# Fitting a nanobody to a histidine kinase surface

This site on a histidine kinase poses a mixed chemical problem. Nonpolar side chains on helices and strands lie beside charged residues and exposed backbone, so a binder must cover greasy surface while leaving polar groups with partners or access to water. All structures and outcomes here come from comparing computer predictions, not from measurement.

Target sequence: MLRAFRGKRLIVVERRPSLTAACHAQLTAAGATVAGPVSSVEQVLNLLEAGDVDGAIIDVKVDVEMMLRLAMLLESMATPFVFASFIDVNSEGYAFTGDRKHLRKIADVLFGSPGPASTLH

Starting nanobody: QVQLQESGGGLVQAGGSLRLSCTTSGFIFSILGISWFRQAPGEEREFVGEIIVIGDSTRYADSVKGRFTISRDNAKNTFYLQMNSLKTEDTAVYYCARRVGGFLRVSERWFDPWGQGTQVTVSS

Predicted structure:
Amino acid sequence: MLRAFRGKRLIVVERRPSLTAACHAQLTAAGATVAGPVSSVEQVLNLLEAGDVDGAIIDVKVDVEMMLRLAMLLESMATPFVFASFIDVNSEGYAFTGDRKHLRKIADVLFGSPGPASTLH
Amino acid sequence: QVQLQESGGGLVQAGGSLRLSCTTSGFIFSILGISWFRQAPGEEREFVGEIIVIGDSTRYADSVKGRFTISRDNAKNTFYLQMNSLKTEDTAVYYCARRVGGFLRVSERWFDPWGQGTQVTVSS
């Protein structure tokens, strides 16, 4: 179920420390490496330049200007990303709490599953 | 969870106009973008256009450029698709969808949730 994370290097971006130890442990148990968490566009750029990054998970609590700068940077580097809520499931992002169901949804966004509608038309 | 509801579909004559609405159930400041897709019977879903929060920029599929316009009303948590100079080829179910990741990519995996769809029928 979470095998899509195996061998993946993920940047985690947050404004404040929000990534739980349980969520971090679930990602590590699935075979992912967490780069960060980090809290600035400059730190994200440094991580992107330093190694192969497979994706980014961005807390919805970062401000709009940071969201825009990160979206532009990550797209320019061809790095998939998703917005997620690290604390509150009622936010406008995906929940990122260590629950396997929530982590599966994040993996599907970041790495894709072969869906009949997912084509390069 | 954010929910999307389309409205405004219906029957219209070719050359006519129609405005679709996509009302969100939540505050939208964290939304990277809202996209419109359409699906004709027996066809795959096709990208129509997107409004991206970055600079209120919009972009459109070539088949609708110059005829369709996306706008938003933040006070009403609503996005609009204004469709002008409608053609019979525009007949489809129209969906709005929230972008949750990627940037400028149009694969459906980058969008969640999706609205239920609203039928637009353009008669000759």

Numbering is sequential along each chain rather than by an antibody scheme. Residues belong to the binder unless labelled as the target's, and CDR1, CDR2 and CDR3 are its binding loops.

## Around the target's strand

Trial 1 combines F29K, V100W and G102L. V100 forms a backbone hydrogen bond with target F83 and rests against target Y94 and V109. F29 grazes target V64 and E92, and G102 grazes target E75 and F81. The mutations greatly weaken predicted affinity, and no reliable pose emerges. Crowding beside the strand is plausible, but no single mutation can be blamed.

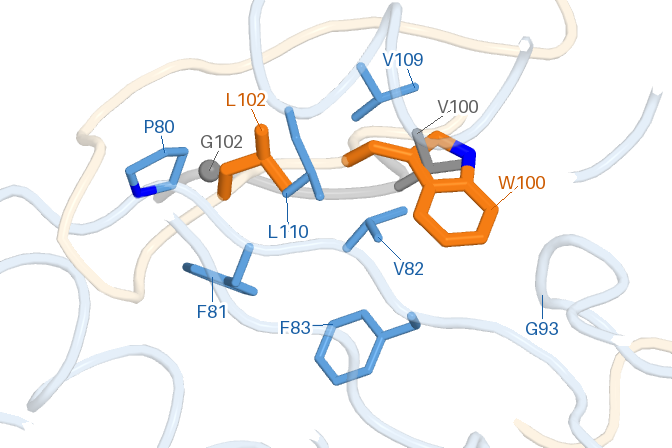
V100W and G102L overlaid on the earlier pose near target F81, F83 and V109, with old side chains gray, new ones orange and target residues blue. Dashes in these pictures mark polar contacts in a single prediction; the text counts only contacts that most of the models share.

Trial 2 joins V100W with G26S and L32F. G26 has no stable contact, while L32 leans on target F83. This variant is predicted to be a far weaker binder than the starting design, and its placement is uncertain. Sharing V100W with the previous trial makes tryptophan a suspect, without isolating it.

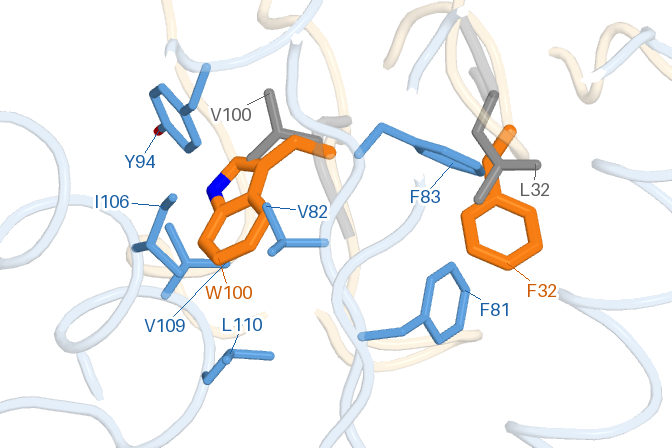
V100W and L32F overlaid on the earlier pose near target F83, Y94 and V109.

Trial 3 makes V100L alone, lengthening the side chain that meets target Y94 and V109. Under this mutation, modelled binding is worse. Leucine keeps the backbone bond but trades target V109 for target G93, and R109 loses its hydrogen bond to target L110. The space probably suits compact valine better than larger residues.

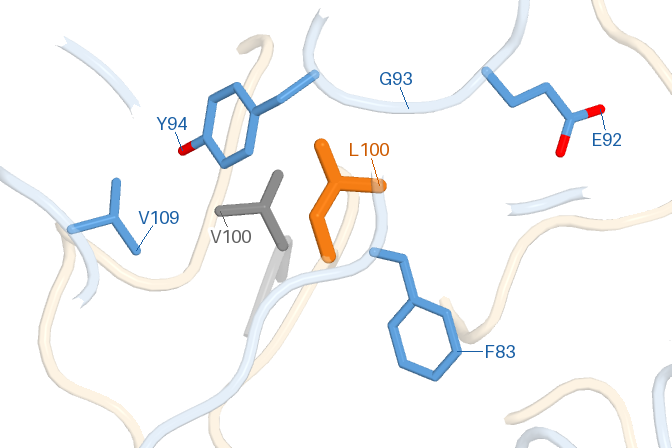
V100L beside target F83, G93, Y94 and V109.

## The edges of the CDR3 contact

Trial 4 applies L104G to a residue with no lasting target contact. The variant should bind less avidly than the starting design. Glycine makes no steady contact either, but the binder shifts, losing the R105 salt bridge to target E75 and W110's packing against target P80. Added flexibility may unsettle the loop that positions them.

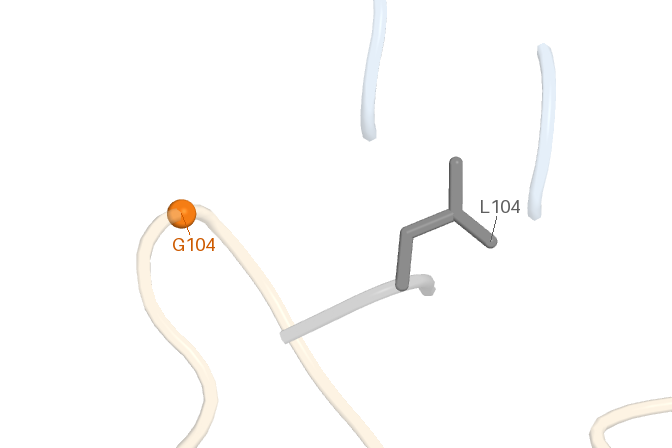
L104G, with the old binder overlaid on the new pose and no target residue close enough to draw.

Trial 5 pairs R105A with R109E. R105 forms the salt bridge to target E75, and R109 donates hydrogen bonds to the backbone of target V109 and L110. The computed outcome is strongly negative for binding, with no dependable pose. Neither replacement supplies arginine's positive charge or side-chain donors, a likely reason for their joint cost.

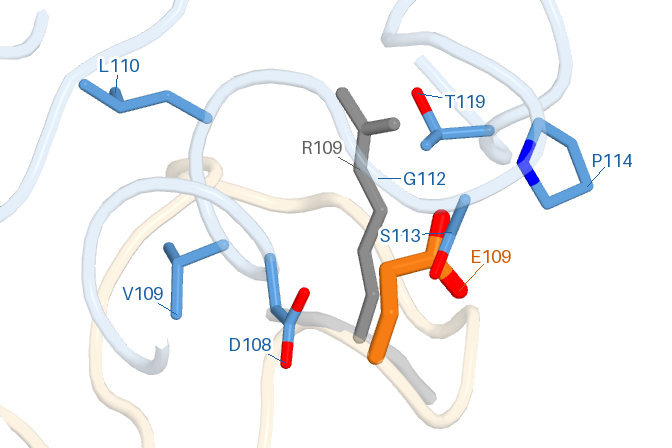
R109E near target D108, V109 and L110.

Trial 6 introduces F29S and W110Y. F29 only brushes target V64 and E92, whereas W110 lies against target P80 and V109. The predicted interaction gains considerable strength, and this becomes the best design so far. Both new residues touch the target lightly, but in the shifted pose L32 reaches target M67, and R109 bonds to the backbone of target D108 instead of target L110. The smaller side chains may let the binder settle differently.

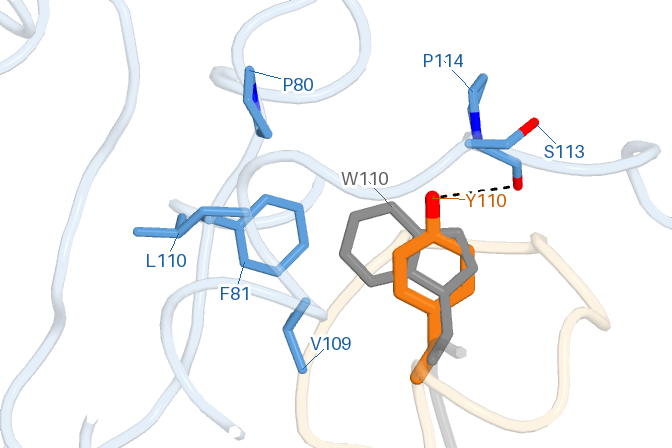
W110Y among target P80, V109, S113 and P114.

## The helix face and its surroundings

Trial 7 tests I52F, I54G and R105P. I52 skims target L68, and I54 covers target V64, E65 and L68. R105 pairs with target E75 and bonds to the backbone of target G115. These mutations weaken predicted affinity. F52 finds no steady partner, G54 and P105 make only glancing contact, and L32 and F103 lose packing on the helix. New hydrogen bonds to target E92 and F81 apparently do not compensate.

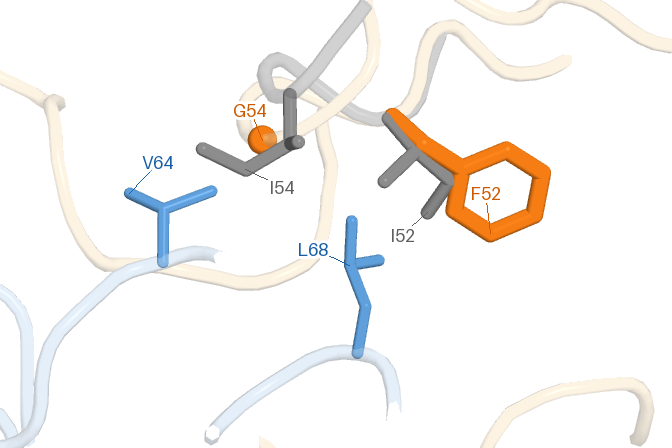
I54G and I52F near target V64 and L68, with the old binder overlaid on the new pose.

Trial 8 combines R99W, G102I and R105S. R99 lightly touches target F83, G102 sits by target E75 and F81, and R105 holds its salt bridge. The variant is modelled as a much weaker binder than the best design so far. It has no trustworthy pose, so extra bulk near the strand and loss of the charge pair both remain possible causes.

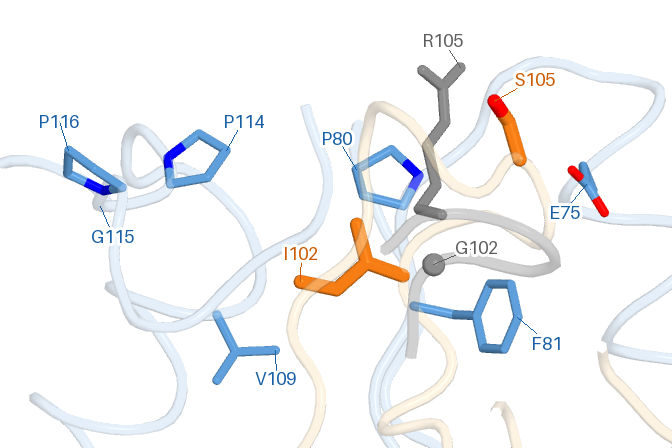
G102I and R105S near target E75, F81 and G115.

Trial 9 makes F27S, S30L and G101E. F27 grazes target K61 and E92, S30 rests on target V60, and G101 brushes target F81, F83 and V109. With these changes, predicted binding is far worse, and the complex is poorly defined. Putting a charge against that nonpolar patch could be costly, although the CDR1 mutations may also contribute.

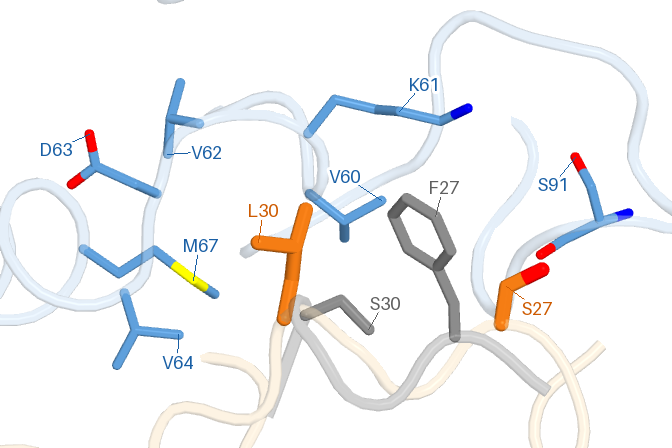
S30L and F27S overlaid on the earlier pose near target V60, K61 and M67.

Trial 10 makes F103Y, adding a hydroxyl to the ring nestled among target L68, A71, M72, E75 and F81. This binder should bind more avidly than the best design so far, and Y103 is carried forward. Tyrosine touches the same residues, so the contacts do not explain the gain. Its hydroxyl may suit the polar rim near target E75.

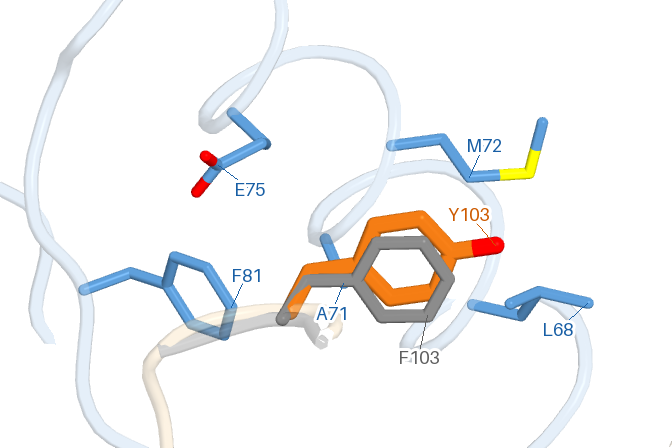
F103Y among target L68, A71, M72, E75 and F81.

Trial 11 replaces that ring and the salt bridge to target E75, through Y103V and R105L. Against the best design so far, the computed effect on binding is strongly negative. V103 meets target A71 and bonds through its backbone to target E75, but no longer covers target L68, M72 or F81. L105 hardly reaches target E75, and the pose moves. Valine is probably too short, and leucine cannot pair with a charge.

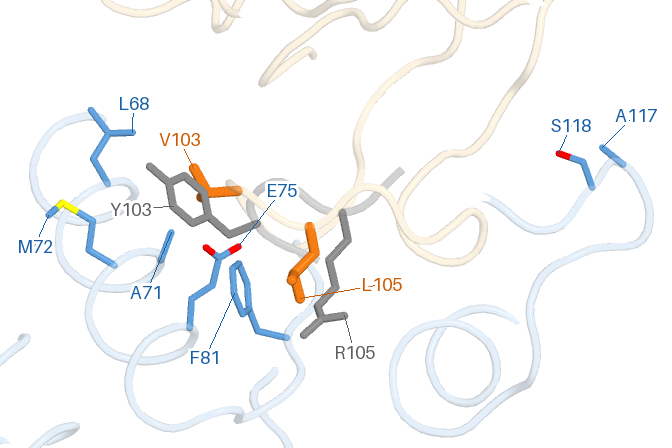
Y103V and R105L near target A71, M72, E75 and F81.

## CDR3 and the target's loops

Trial 12 makes Y110W, restoring tryptophan where tyrosine just touches target V109 and P114. The modelled interaction loses much of its strength. W110 regains target P80 and V109, but the binder shifts, taking F27 off target V60 and K61 and S30 off target V60. Closer packing here seems to come at the expense of CDR1.

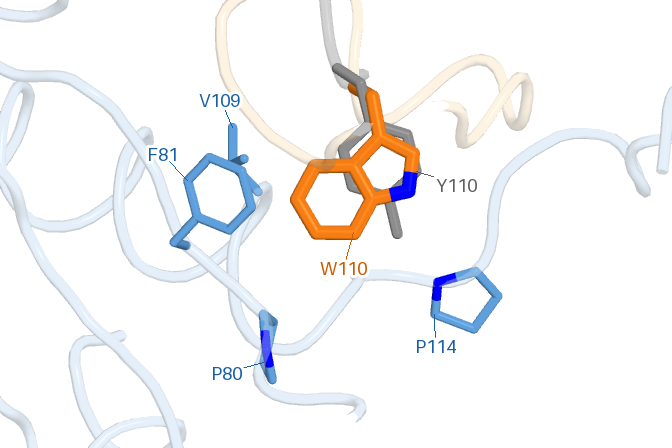
Y110W beside target P80, F81, V109 and P114.

Trial 13 brings together S30G, R98Q and V106N. S30 contacts target V60, R98 skims target G93 and Y94, and V106 lies against target S118. The set lowers expected affinity. G30 retains only faint contacts, Q98 and N106 have no stable ones, and Y103 loses target F81. Several small packing losses may add up, despite a new contact between V2 and target E92.

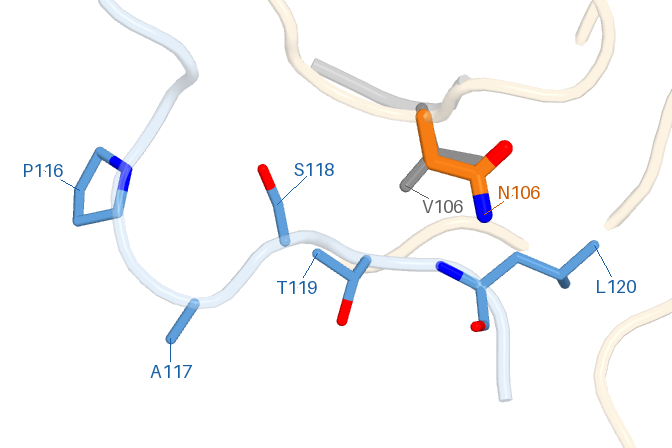
V106N near target A117, S118 and T119.

Trial 14 pairs R99L with Y103H. R99 is in slight contact with target F83, while Y103 spans the helix face and target F81. The variant is predicted to be a far weaker binder than the best design so far and cannot be placed reliably. Smaller, more polar histidine may cover this patch poorly, though its effect cannot be separated from that of R99L.

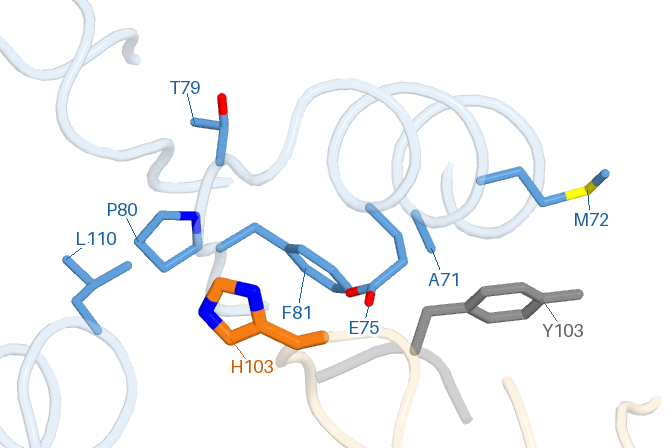
Y103H overlaid on the earlier pose near target A71, M72, E75 and F81.

Trial 15 combines I28T, Y110W and D112I. I28 has no steady partner, Y110 grazes target V109 and P114, and D112 rests against target Y94. Under these mutations, computed binding is better, and all three are kept. T28 hydrogen-bonds to target K61 and E92, W110 meets target V82 and V109, and I112 lies across target S91, G93 and Y94. The pose shifts, bringing V2 against target S91 and E92. Since Y110W alone was unfavorable, its companions probably offset its cost or change how it fits.

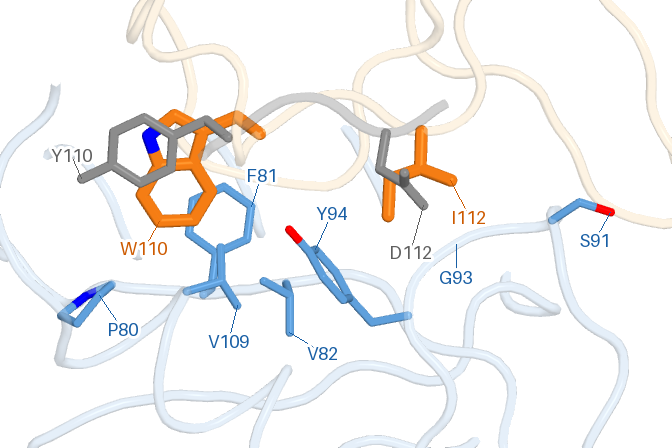
D112I and Y110W among target V82, S91, G93, Y94 and V109.

Trial 16 tests I54W and W110F. I54 sits on target V64, E65 and L68, and W110 on target V82 and V109. The variant should bind less avidly than the best design so far. W54 keeps the same neighbors, whereas F110 only brushes target V109, and R109 exchanges its bond to target V109 for one to target D108. Reduced packing at position 110 may be responsible, but I54W could share the blame.

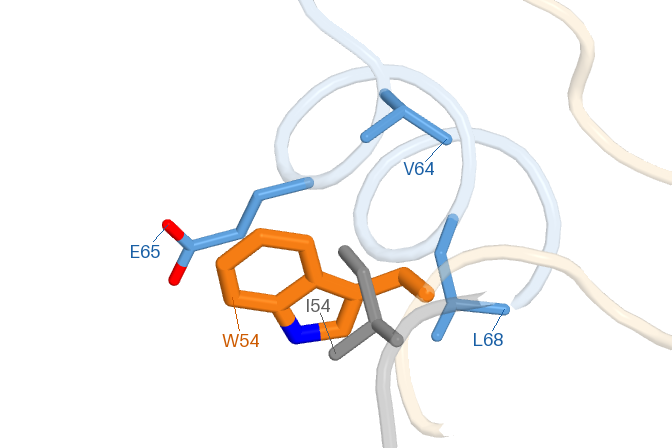
I54W beside target V64, E65 and L68.

Trial 17 makes I112D, returning aspartate to the position that covers target S91, G93 and Y94. The predicted interaction loses a great deal of strength against the best design so far. D112 packs only against target Y94, and as the pose shifts, V2 leaves target S91 and R109 loses its backbone bond to target Y94. This isolates the value of I112 and suggests that the loop prefers a nonpolar partner in this design.

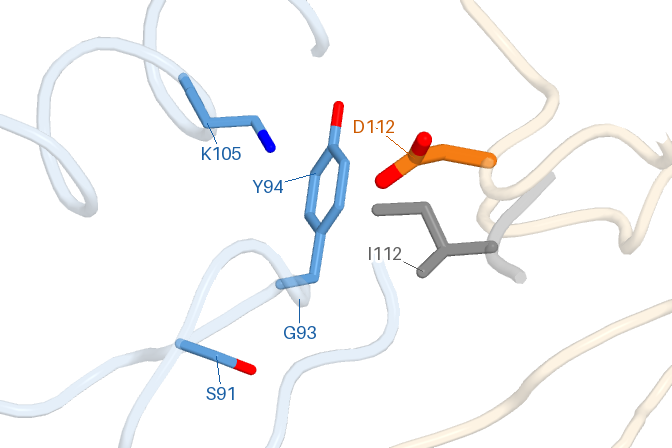
I112D near target S91, G93, Y94 and K105.

Trial 18 introduces G101K, Y103F and P113L. G101 lightly touches target F81, V82 and F83, Y103 covers target L68, A71, M72 and E75, and P113 grazes target S91. The computed outcome is strongly negative for binding, with no convincing pose. Phenylalanine was already less favorable than tyrosine, and lysine may be too large and charged beside the strand. The role of P113L is unresolved.

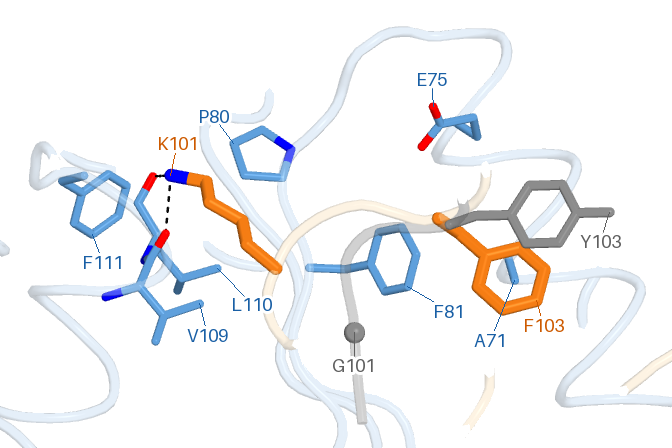
Y103F and G101K near target A71, E75, F81 and V109.

## What this target wants from a binder

The best design overall comes from trial 15. It carries I28T, F29S, F103Y and D112I, with position 110 back at tryptophan, and is predicted to bind far better than the start, through a confidently modelled interface.

Final sequence: QVQLQESGGGLVQAGGSLRLSCTTSGFTSSILGISWFRQAPGEEREFVGEIIVIGDSTRYADSVKGRFTISRDNAKNTFYLQMNSLKTEDTAVYYCARRVGGYLRVSERWFIPWGQGTQVTVSS

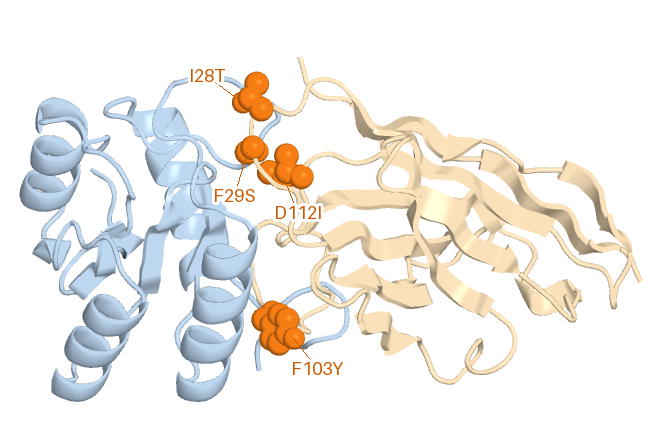
The whole final complex, with the target pale blue, the binder pale orange and side chains that differ from the start as orange spheres.

At the center, the predictions favor compact valine at 100, bonded backbone to backbone with target F83, and tyrosine at 103 against the helix. Nonpolar L32, I52 and I54 extend that coverage, while isoleucine at 112 suits the loop around target Y94. At the edges, they favor small hydroxyl-bearing residues at 28 and 29 near target E92, arginine at 105 for target E75, and arginine at 109 for the target's backbone, although these preferences rest on combined mutations.

The preferred ring at 110 depends on context: tyrosine is favored alongside I28 and D112, yet the best design has tryptophan. The predictions discourage enlarging V100, placing glycine at 104 or returning aspartate to 112. More tentatively, they also discourage bulky or charged replacements for G101 and G102, and smaller side chains at 103.